User: The target is a DUF1902 domain-containing protein from Rhodoferax sp.

Target sequence: MYRVGFPGWKIAARAGFPLHLRVAVHHDPEVDVYWATSTDLRGLVVEAKTMDALVNEVQCGIDTLLEDMFPSSAPIQPVTDLRIDRSVCAA

Starting nanobody, numbered sequentially along the chain: EVQLVESGGGLVQAGGSLRLFCAASGFTDSFLLSAWLRQAPGKRREWVALIIRAGYTEYADSVKDRFTISRDNAKNTVSLQMNSLKPEDTAIYFCARGRHLYDLLWGQGTQVTVSS

This is the structural model for those sequences.
Amino acid sequence: MYRVGFPGWKIAARAGFPLHLRVAVHHDPEVDVYWATSTDLRGLVVEAKTMDALVNEVQCGIDTLLEDMFPSSAPIQPVTDLRIDRSVCAA
Amino acid sequence: EVQLVESGGGLVQAGGSLRLFCAASGFTDSFLLSAWLRQAPGKRREWVALIIRAGYTEYADSVKDRFTISRDNAKNTVSLQMNSLKPEDTAIYFCARGRHLYDLLWGQGTQVTVSS
Repeated sequence: MYRVGFPGWKIAARAGFPLHLRVAVHHDPEVDVYWATSTDLRGLVVEAKTMDALVNEVQCGIDTLLEDMFPSSAPIQPVTDLRIDRSVCAA
Repeated sequence: EVQLVESGGGLVQAGGSLRLFCAASGFTDSFLLSAWLRQAPGKRREWVALIIRAGYTEYADSVKDRFTISRDNAKNTVSLQMNSLKPEDTAIYFCARGRHLYDLLWGQGTQVTVSS
């Protein structure tokens, strides 16, 4: 699969190659919410109260950003790698 | 009820700096993402910078290292420090808040004009 954000990925996307992207998941203990970002897809920033809701927000955010980038194309649905960006147990 | 009011726009010479302010009122905590977008004459509106409550920020490549977004949670304000301004930065700048970048409510905007 071709990584979103790697050089030439937009050409690969238009050609119908399978895509994937990495999404980092974080927890904000002050407000007790989960939030997600992606270095592969700039501008993808979503949040939710639960992990189930977060997965949904990630998919919606990806769809919206890709529709903006590829407005005349068929929907592009990359495989999403959710990664927990925590190295220490949070309280 | 829900209101976003931008201020701080104006005319500045290339290489100069300008700071924009956004005052928000009537929002509940369900809108955690704040952003600045801009629209240049004849162009589509584009996002410029974003910040969330946790302090994470992102910038469009065209303004990276020149613009800084910040948030004052106590005053419920968001600001955009714009340095090393170029004529290409001329646009109407909008403060926005919402769920994510393409699900935003935004204000009326403030004009920034950068002359050479």

Expert: Every structure and binding outcome here is predicted, and none is measured.

User: What does Y56R/Y102I do to the nanobody?

Expert: Predicted affinity decreases sharply. In the starting design, CDR2's Y56 lies against target strand residues W35, T37 and V45, while CDR3's Y102 rests on target helix residues T64, L65 and D68 and hydrogen-bonds to D68. The variant has no reliable binding pose. Both aromatic rings go at once, so either loss could be responsible.

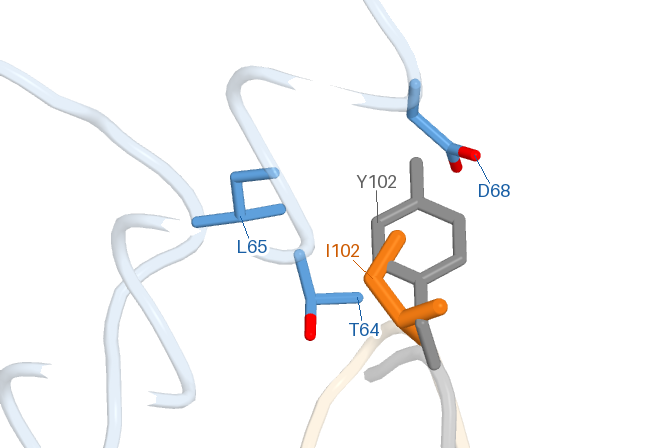
Y102I beside target T64, L65 and D68, with the old side chain gray, the new one orange and target residues blue. These views use one predicted model apiece and draw its polar contacts as dashes; the text follows the consensus of the predictions, so the two can differ.

User: And L50F/Y56E?

Expert: This gives a large decrease in predicted affinity, with no dependable pose. L50 in CDR2 normally touches target V45. Phenylalanine may crowd that spot, and glutamate at 56 would bring charge to a largely nonpolar patch, though the two effects cannot be separated.

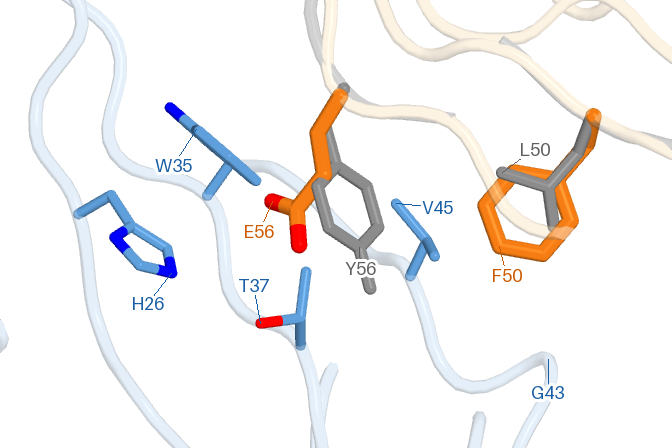
L50F/Y56E laid onto the earlier design's pose, near target W35, T37, G43 and V45.

User: How does A54I/L101I fare?

Expert: Predicted affinity decreases steeply, and the complex cannot be modelled with confidence. A54 in CDR2 only grazes target D28 and W35, while L101 in CDR3 sits against target G43. Isoleucine adds bulk at 54 and moves the branch closer to the backbone at 101, and either could spoil the fit.

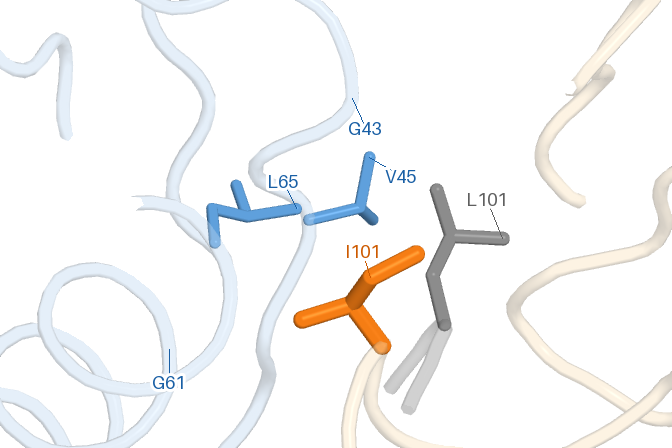
L101I near target G43, V45, G61 and L65.

User: What about S30F/I52K?

Expert: There is a large decrease in predicted affinity, and no convincing pose emerges. S30 in CDR1 has no steady target contact, whereas I52 in CDR2 nestles against target W35 and V45. A lysine charge on that hydrophobic surface is the likelier cause, although S30F may contribute.

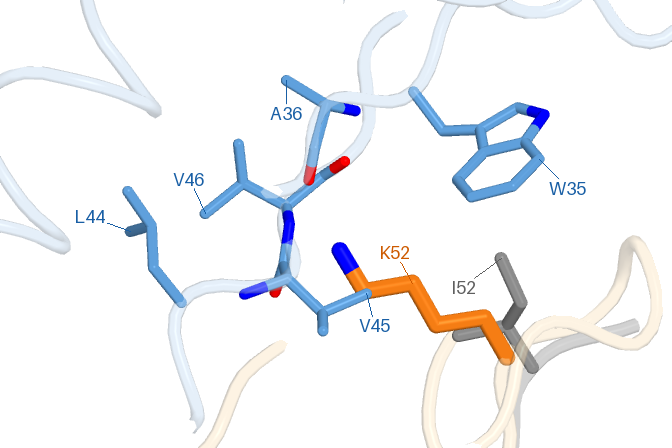
I52K laid onto the earlier design's pose, near target W35, V45 and V46.

User: What happens with L33R/R53K?

Expert: Predicted affinity decreases. L33 in CDR1 touches target V45 and R53 in CDR2 touches target V31, but the variant's placement is too uncertain to assign new contacts. R53K preserves charge, so I suspect the arginine beside nonpolar V45 more, without being able to isolate it.

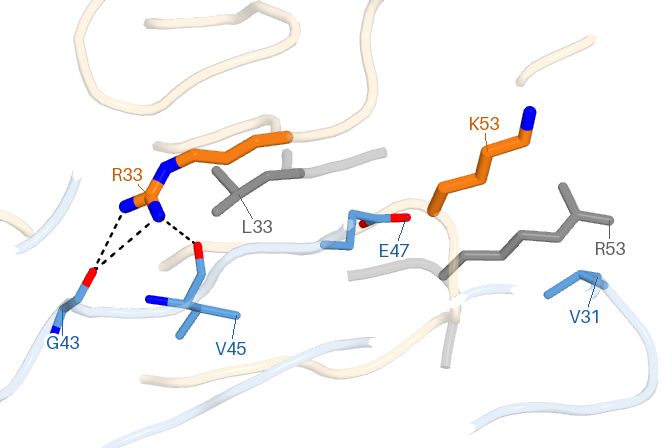
L33R/R53K near target V31, V45 and E47.

User: And Y56R alone?

Expert: By itself it decreases predicted affinity sharply and leaves no trustworthy pose. A flexible, charged arginine seems a poor substitute for a flat ring over target W35, T37 and V45. This mutation could account for the loss with Y56R/Y102I, leaving the effect of Y102I unknown.

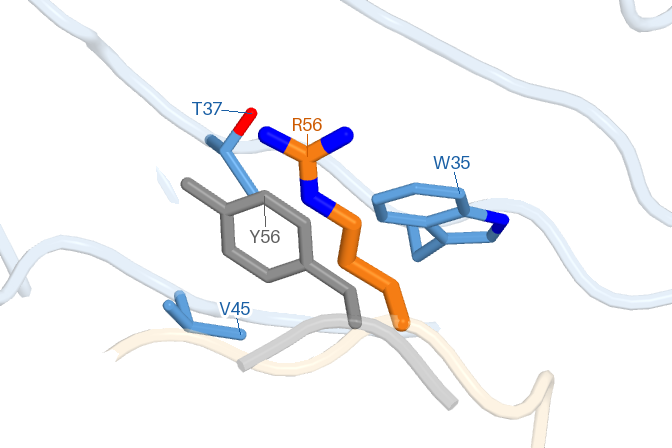
Y56R beside target W35, T37 and V45.

User: What does L32P/A54V do?

Expert: Predicted affinity increases, making this the running best. In CDR1, P32 keeps the leucine's contact with target E47, while V54 settles against target D28 and W35, which alanine hardly reached. Binder R53 gains a salt bridge to target E47, and binder H100 gains contact with target C60 and a hydrogen bond to T64. Valine may fill a gap and proline may stiffen its loop, but the credit belongs to the pair.

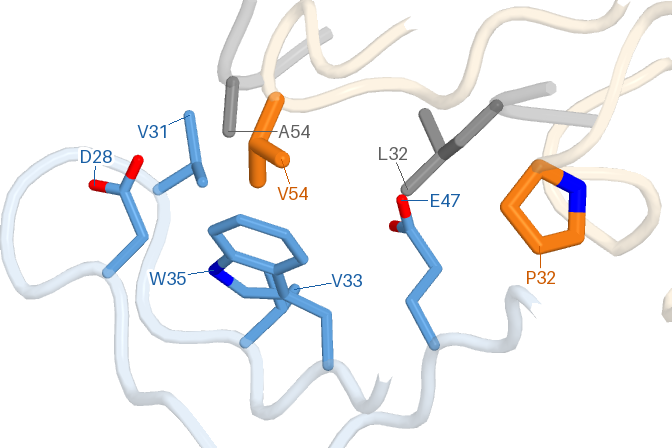
L32P/A54V near target D28, W35 and E47.

User: With those two carried forward, how does Y56R fare?

Expert: Again predicted affinity decreases sharply, without a credible pose. The added packing at binder position 54 apparently cannot make up for losing tyrosine's cover of target W35, T37 and V45.

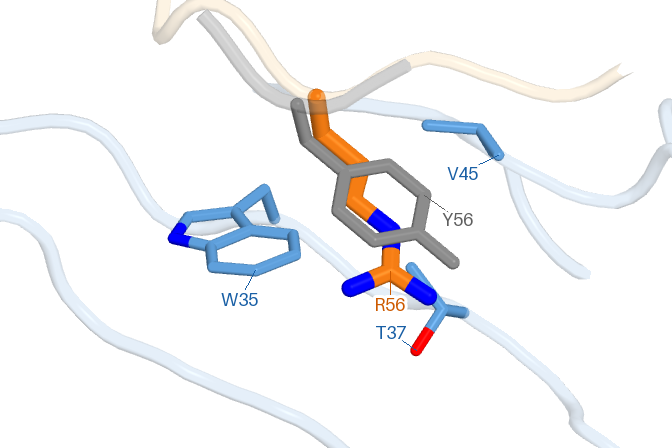
Y56R near target W35, T37 and V45.

User: What about H100L/Y102R?

Expert: A large decrease in predicted affinity follows, and the binding mode becomes uncertain. In CDR3, H100 lies between target V46 and helix residues C60, G61 and T64, hydrogen-bonding to T64, while Y102 covers T64, L65 and D68. Both flat rings and their existing hydrogen bonds are removed together, so neither mutation can be singled out.

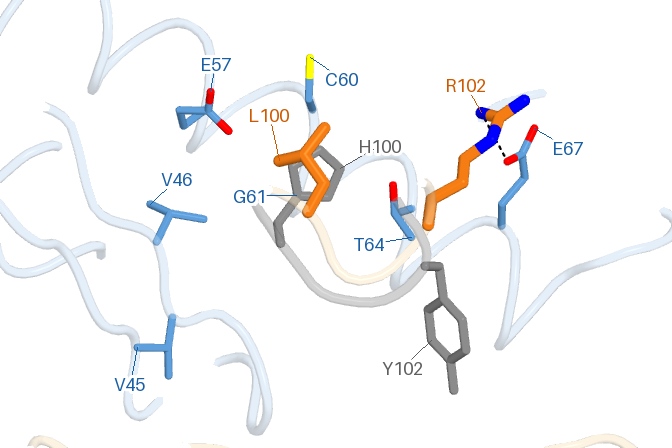
H100L/Y102R near target V46, C60, G61, T64 and E67.

User: And P32L/V54S?

Expert: Predicted affinity decreases. The restored L32 still touches target E47, but S54 only brushes target W35, where valine met both W35 and D28. Binder Y56 and E58 also lose contact with target V45, and binder R99 loses its packing against target E57. This fits a benefit from nonpolar filling at 54, though losing the proline may matter too.

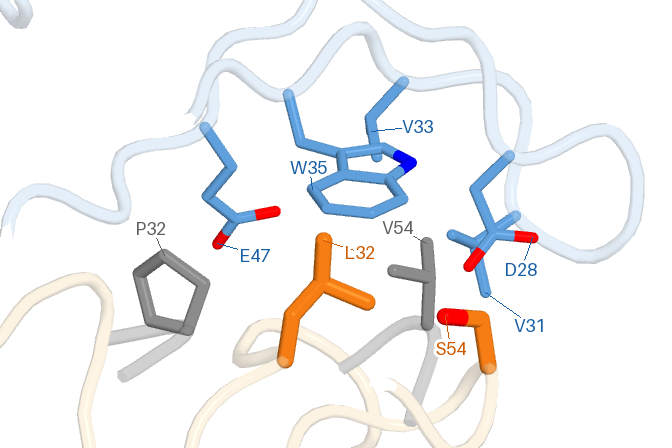
P32L/V54S near target D28, W35 and E47.

User: What does Y102K do?

Expert: It decreases predicted affinity. Lysine still touches target T64 and forms a salt bridge with E67, but gives up tyrosine's contacts with L65 and D68, including the hydrogen bond. Binder H100 loses its hold on target T64, as does the backbone of binder L101. An exposed salt bridge seems poor compensation for a ring that helps seat CDR3 on the helix.

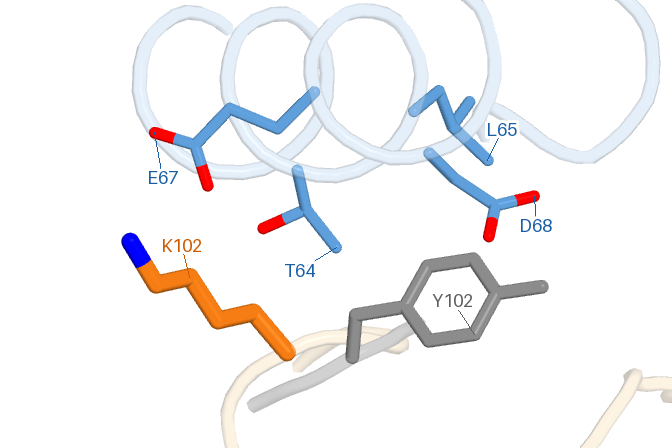
Y102K beside target T64, L65, E67 and D68.

User: How about E58G/Y102S?

Expert: Predicted affinity decreases greatly, and no pose is well supported. E58 in CDR2 forms a salt bridge with target R42, hydrogen-bonds to the G43 backbone and touches V45, all of which need a side chain. Serine at 102 is probably too short to cover the target helix as tyrosine does. Either loss could be costly.

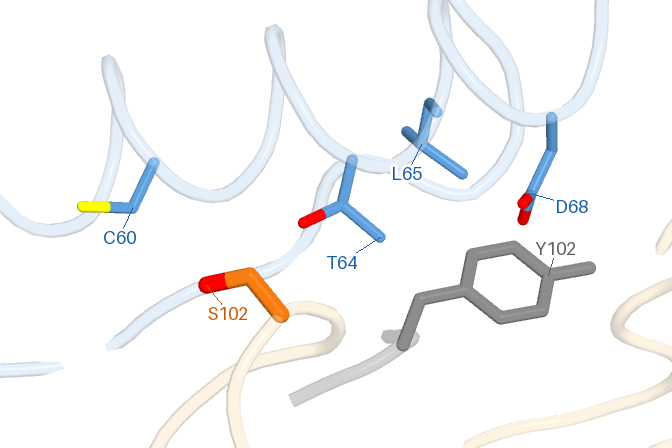
Y102S near target T64, L65 and D68.

User: And L33W/H100N?

Expert: The decrease in predicted affinity is large, with no settled pose. Tryptophan may be too bulky where L33 meets target V45. Asparagine at 100 can hydrogen-bond but lacks histidine's ring for packing against target V46, C60, G61 and T64. Their separate costs are unknown.

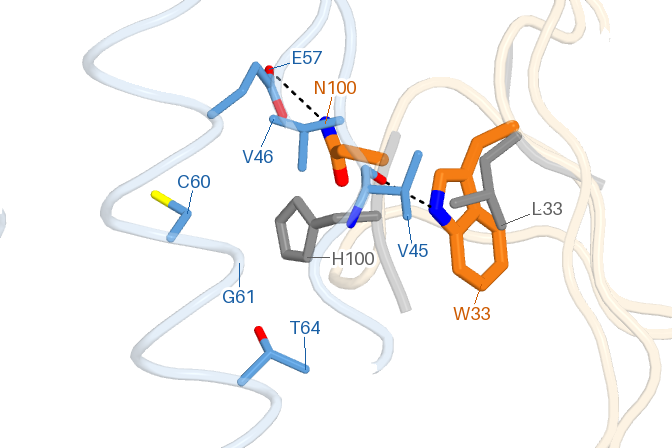
L33W/H100N near target V45, V46, C60 and T64.

User: What happens with Y56H?

Expert: Predicted affinity decreases, though less than with arginine. Histidine still meets target W35, T37 and V45, but binder L33 loses contact with V45 and binder L50 with G43. Binder K64 also moves away from the like charge of target R42, which should help if anything. The smaller, more polar ring probably replaces tyrosine only partly.

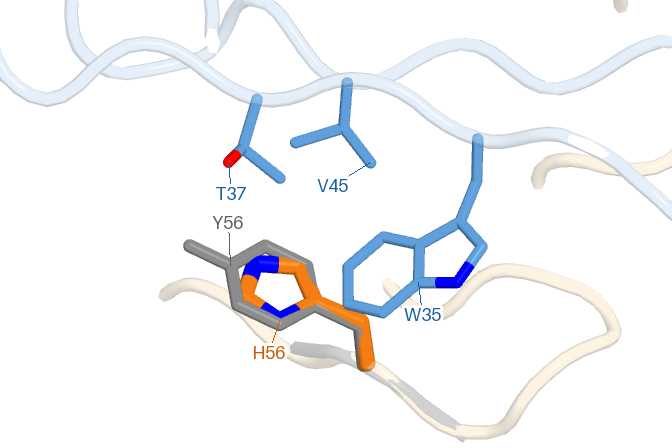
Y56H beside target W35, T37 and V45.

User: What about Y56M/H100V?

Expert: Predicted affinity decreases heavily, and the nanobody cannot be placed reliably. The old rings lay against target W35, T37 and V45 from position 56, and V46, C60, G61 and T64 from position 100. Both replacements are hydrophobic, suggesting that shape also matters at one or both sites.

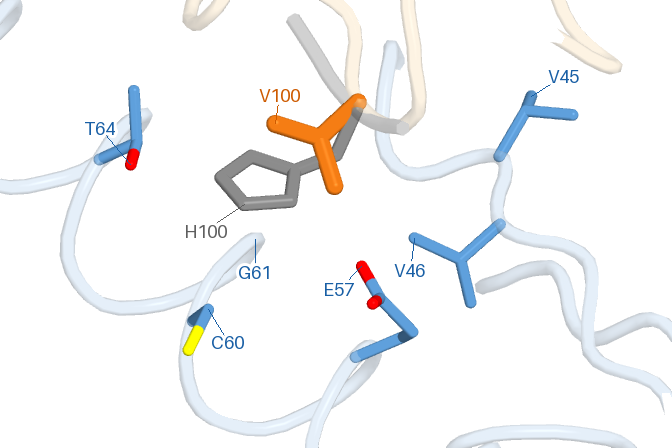
H100V near target V46, C60, G61 and T64.

User: And H100F?

Expert: Predicted affinity increases, and this variant becomes the running best. Phenylalanine keeps histidine's contacts with target V46, C60, G61 and T64 but cannot hydrogen-bond to T64. A larger, nonpolar ring probably suits this mostly hydrophobic site better. Elsewhere, binder K64 no longer sits near the like-charged target R42, while binder L33 and R99 lose packing against target V45 and E57, respectively.

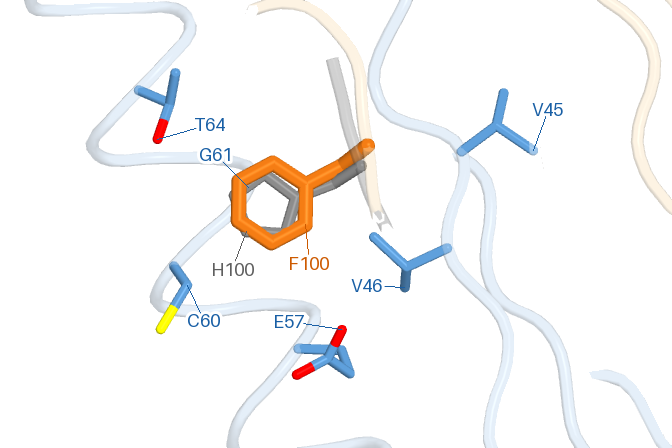
H100F beside target V46, C60, G61 and T64.

User: With F100 in place, what does S34W/L104V do?

Expert: It increases predicted affinity, so both mutations join the running best. Neither position 34 in CDR1 nor 104 in CDR3 steadily touches the target, before or after. Binder R53 gains contact with target V31, and binder Y102 loses contact with target T64. These shifts do not explain the gain, which may come indirectly from how the loops are supported.

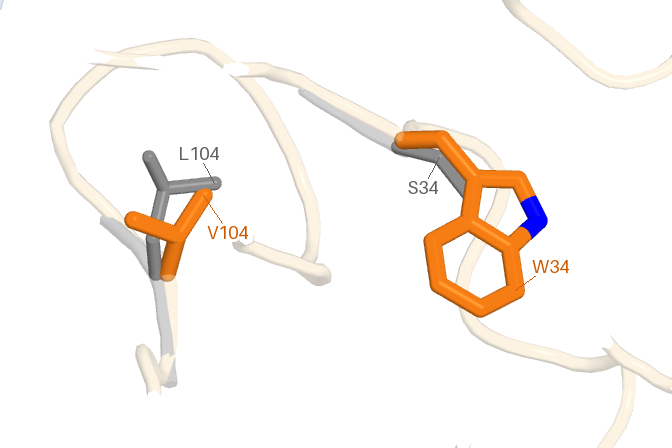
S34W/L104V, with no target residue close enough to be drawn.

User: How does F100H fare on that background?

Expert: Predicted affinity decreases. Histidine touches the same target residues, V46, C60, G61 and T64, and restores its hydrogen bond to T64, while the backbone of binder L101 gains one there too. The swap favors phenylalanine in both directions, suggesting that nonpolar packing here is worth more than those hydrogen bonds.

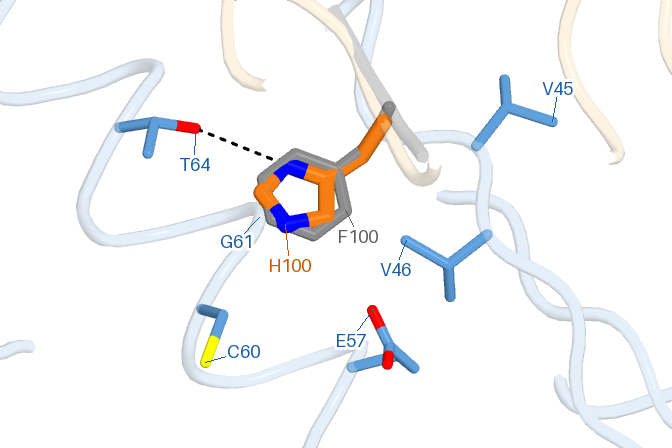
F100H beside target V46, C60, G61 and T64.

User: And L50A/L101T?

Expert: Predicted affinity decreases sharply, with no firm pose. Binder L50 lies against target G43 and V45, and binder L101 against G43 and L65. Alanine and threonine are shorter, and threonine is more polar, so the pair probably leaves gaps around G43. Neither mutation is isolated.

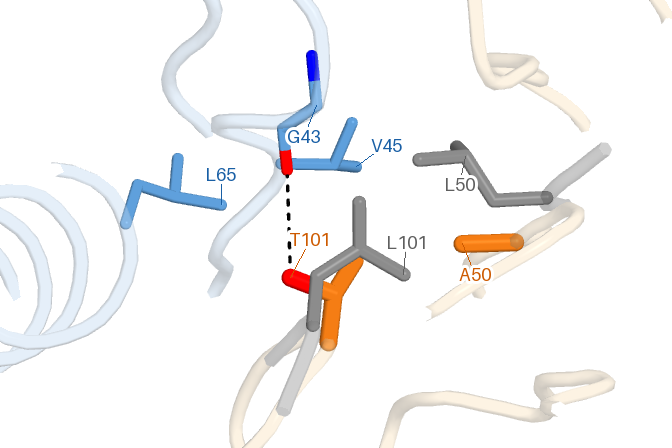
L50A/L101T near target G43, V45 and L65.

User: Which design is best overall?

Expert: The one carrying L32P/S34W/A54V/H100F/L104V. Its predicted affinity is far higher than the starting design's, and its modelled interface is moderately confident.

Final sequence: EVQLVESGGGLVQAGGSLRLFCAASGFTDSFPLWAWLRQAPGKRREWVALIIRVGYTEYADSVKDRFTISRDNAKNTVSLQMNSLKPEDTAIYFCARGRFLYDVLWGQGTQVTVSS

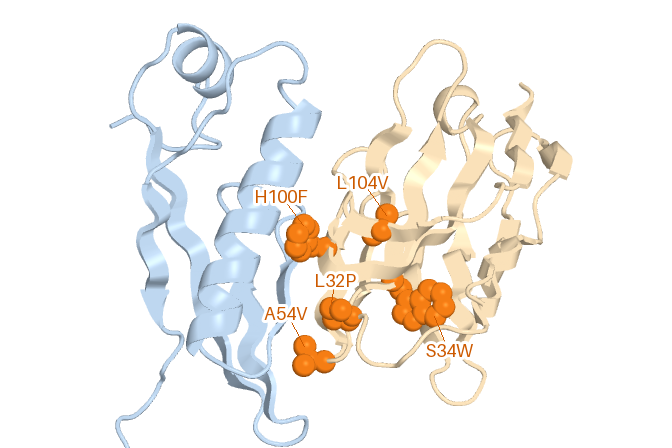
The final complex, with the target pale blue, the binder pale orange and side chains that differ from the start as orange spheres.

User: What does this target want from a binder?

Expert: The predictions favor aromatic rings at binder positions 56, 100 and 102, each supported by single mutations. Tyrosine at 56 covers target W35, T37 and V45. Phenylalanine at 100 fits between target V46 and the helix at C60, G61 and T64. Tyrosine at 102 rests on target L65 and hydrogen-bonds to D68.

Evidence from paired mutations favors aliphatic side chains around them: binder L50, I52 and L101 against target W35, G43, V45 and L65, and binder V54 against target D28 and W35. V54 helps in combination with P32, and W34 and V104 help together without steady target contact.

The modelled salt bridges join binder E58 and D61 to target R42, and binder R44, R53 and R99 to target D68, E47 and E57, respectively, though their individual value is untested.

The predictions disfavor arginine or histidine at 56, histidine at 100 and lysine at 102. Less certainly, they argue against putting charge beside target V45 or shrinking the leucines around target G43. At 100 and 102, a new hydrogen bond or salt bridge is not predicted to repay the loss of a well-fitting, largely nonpolar ring.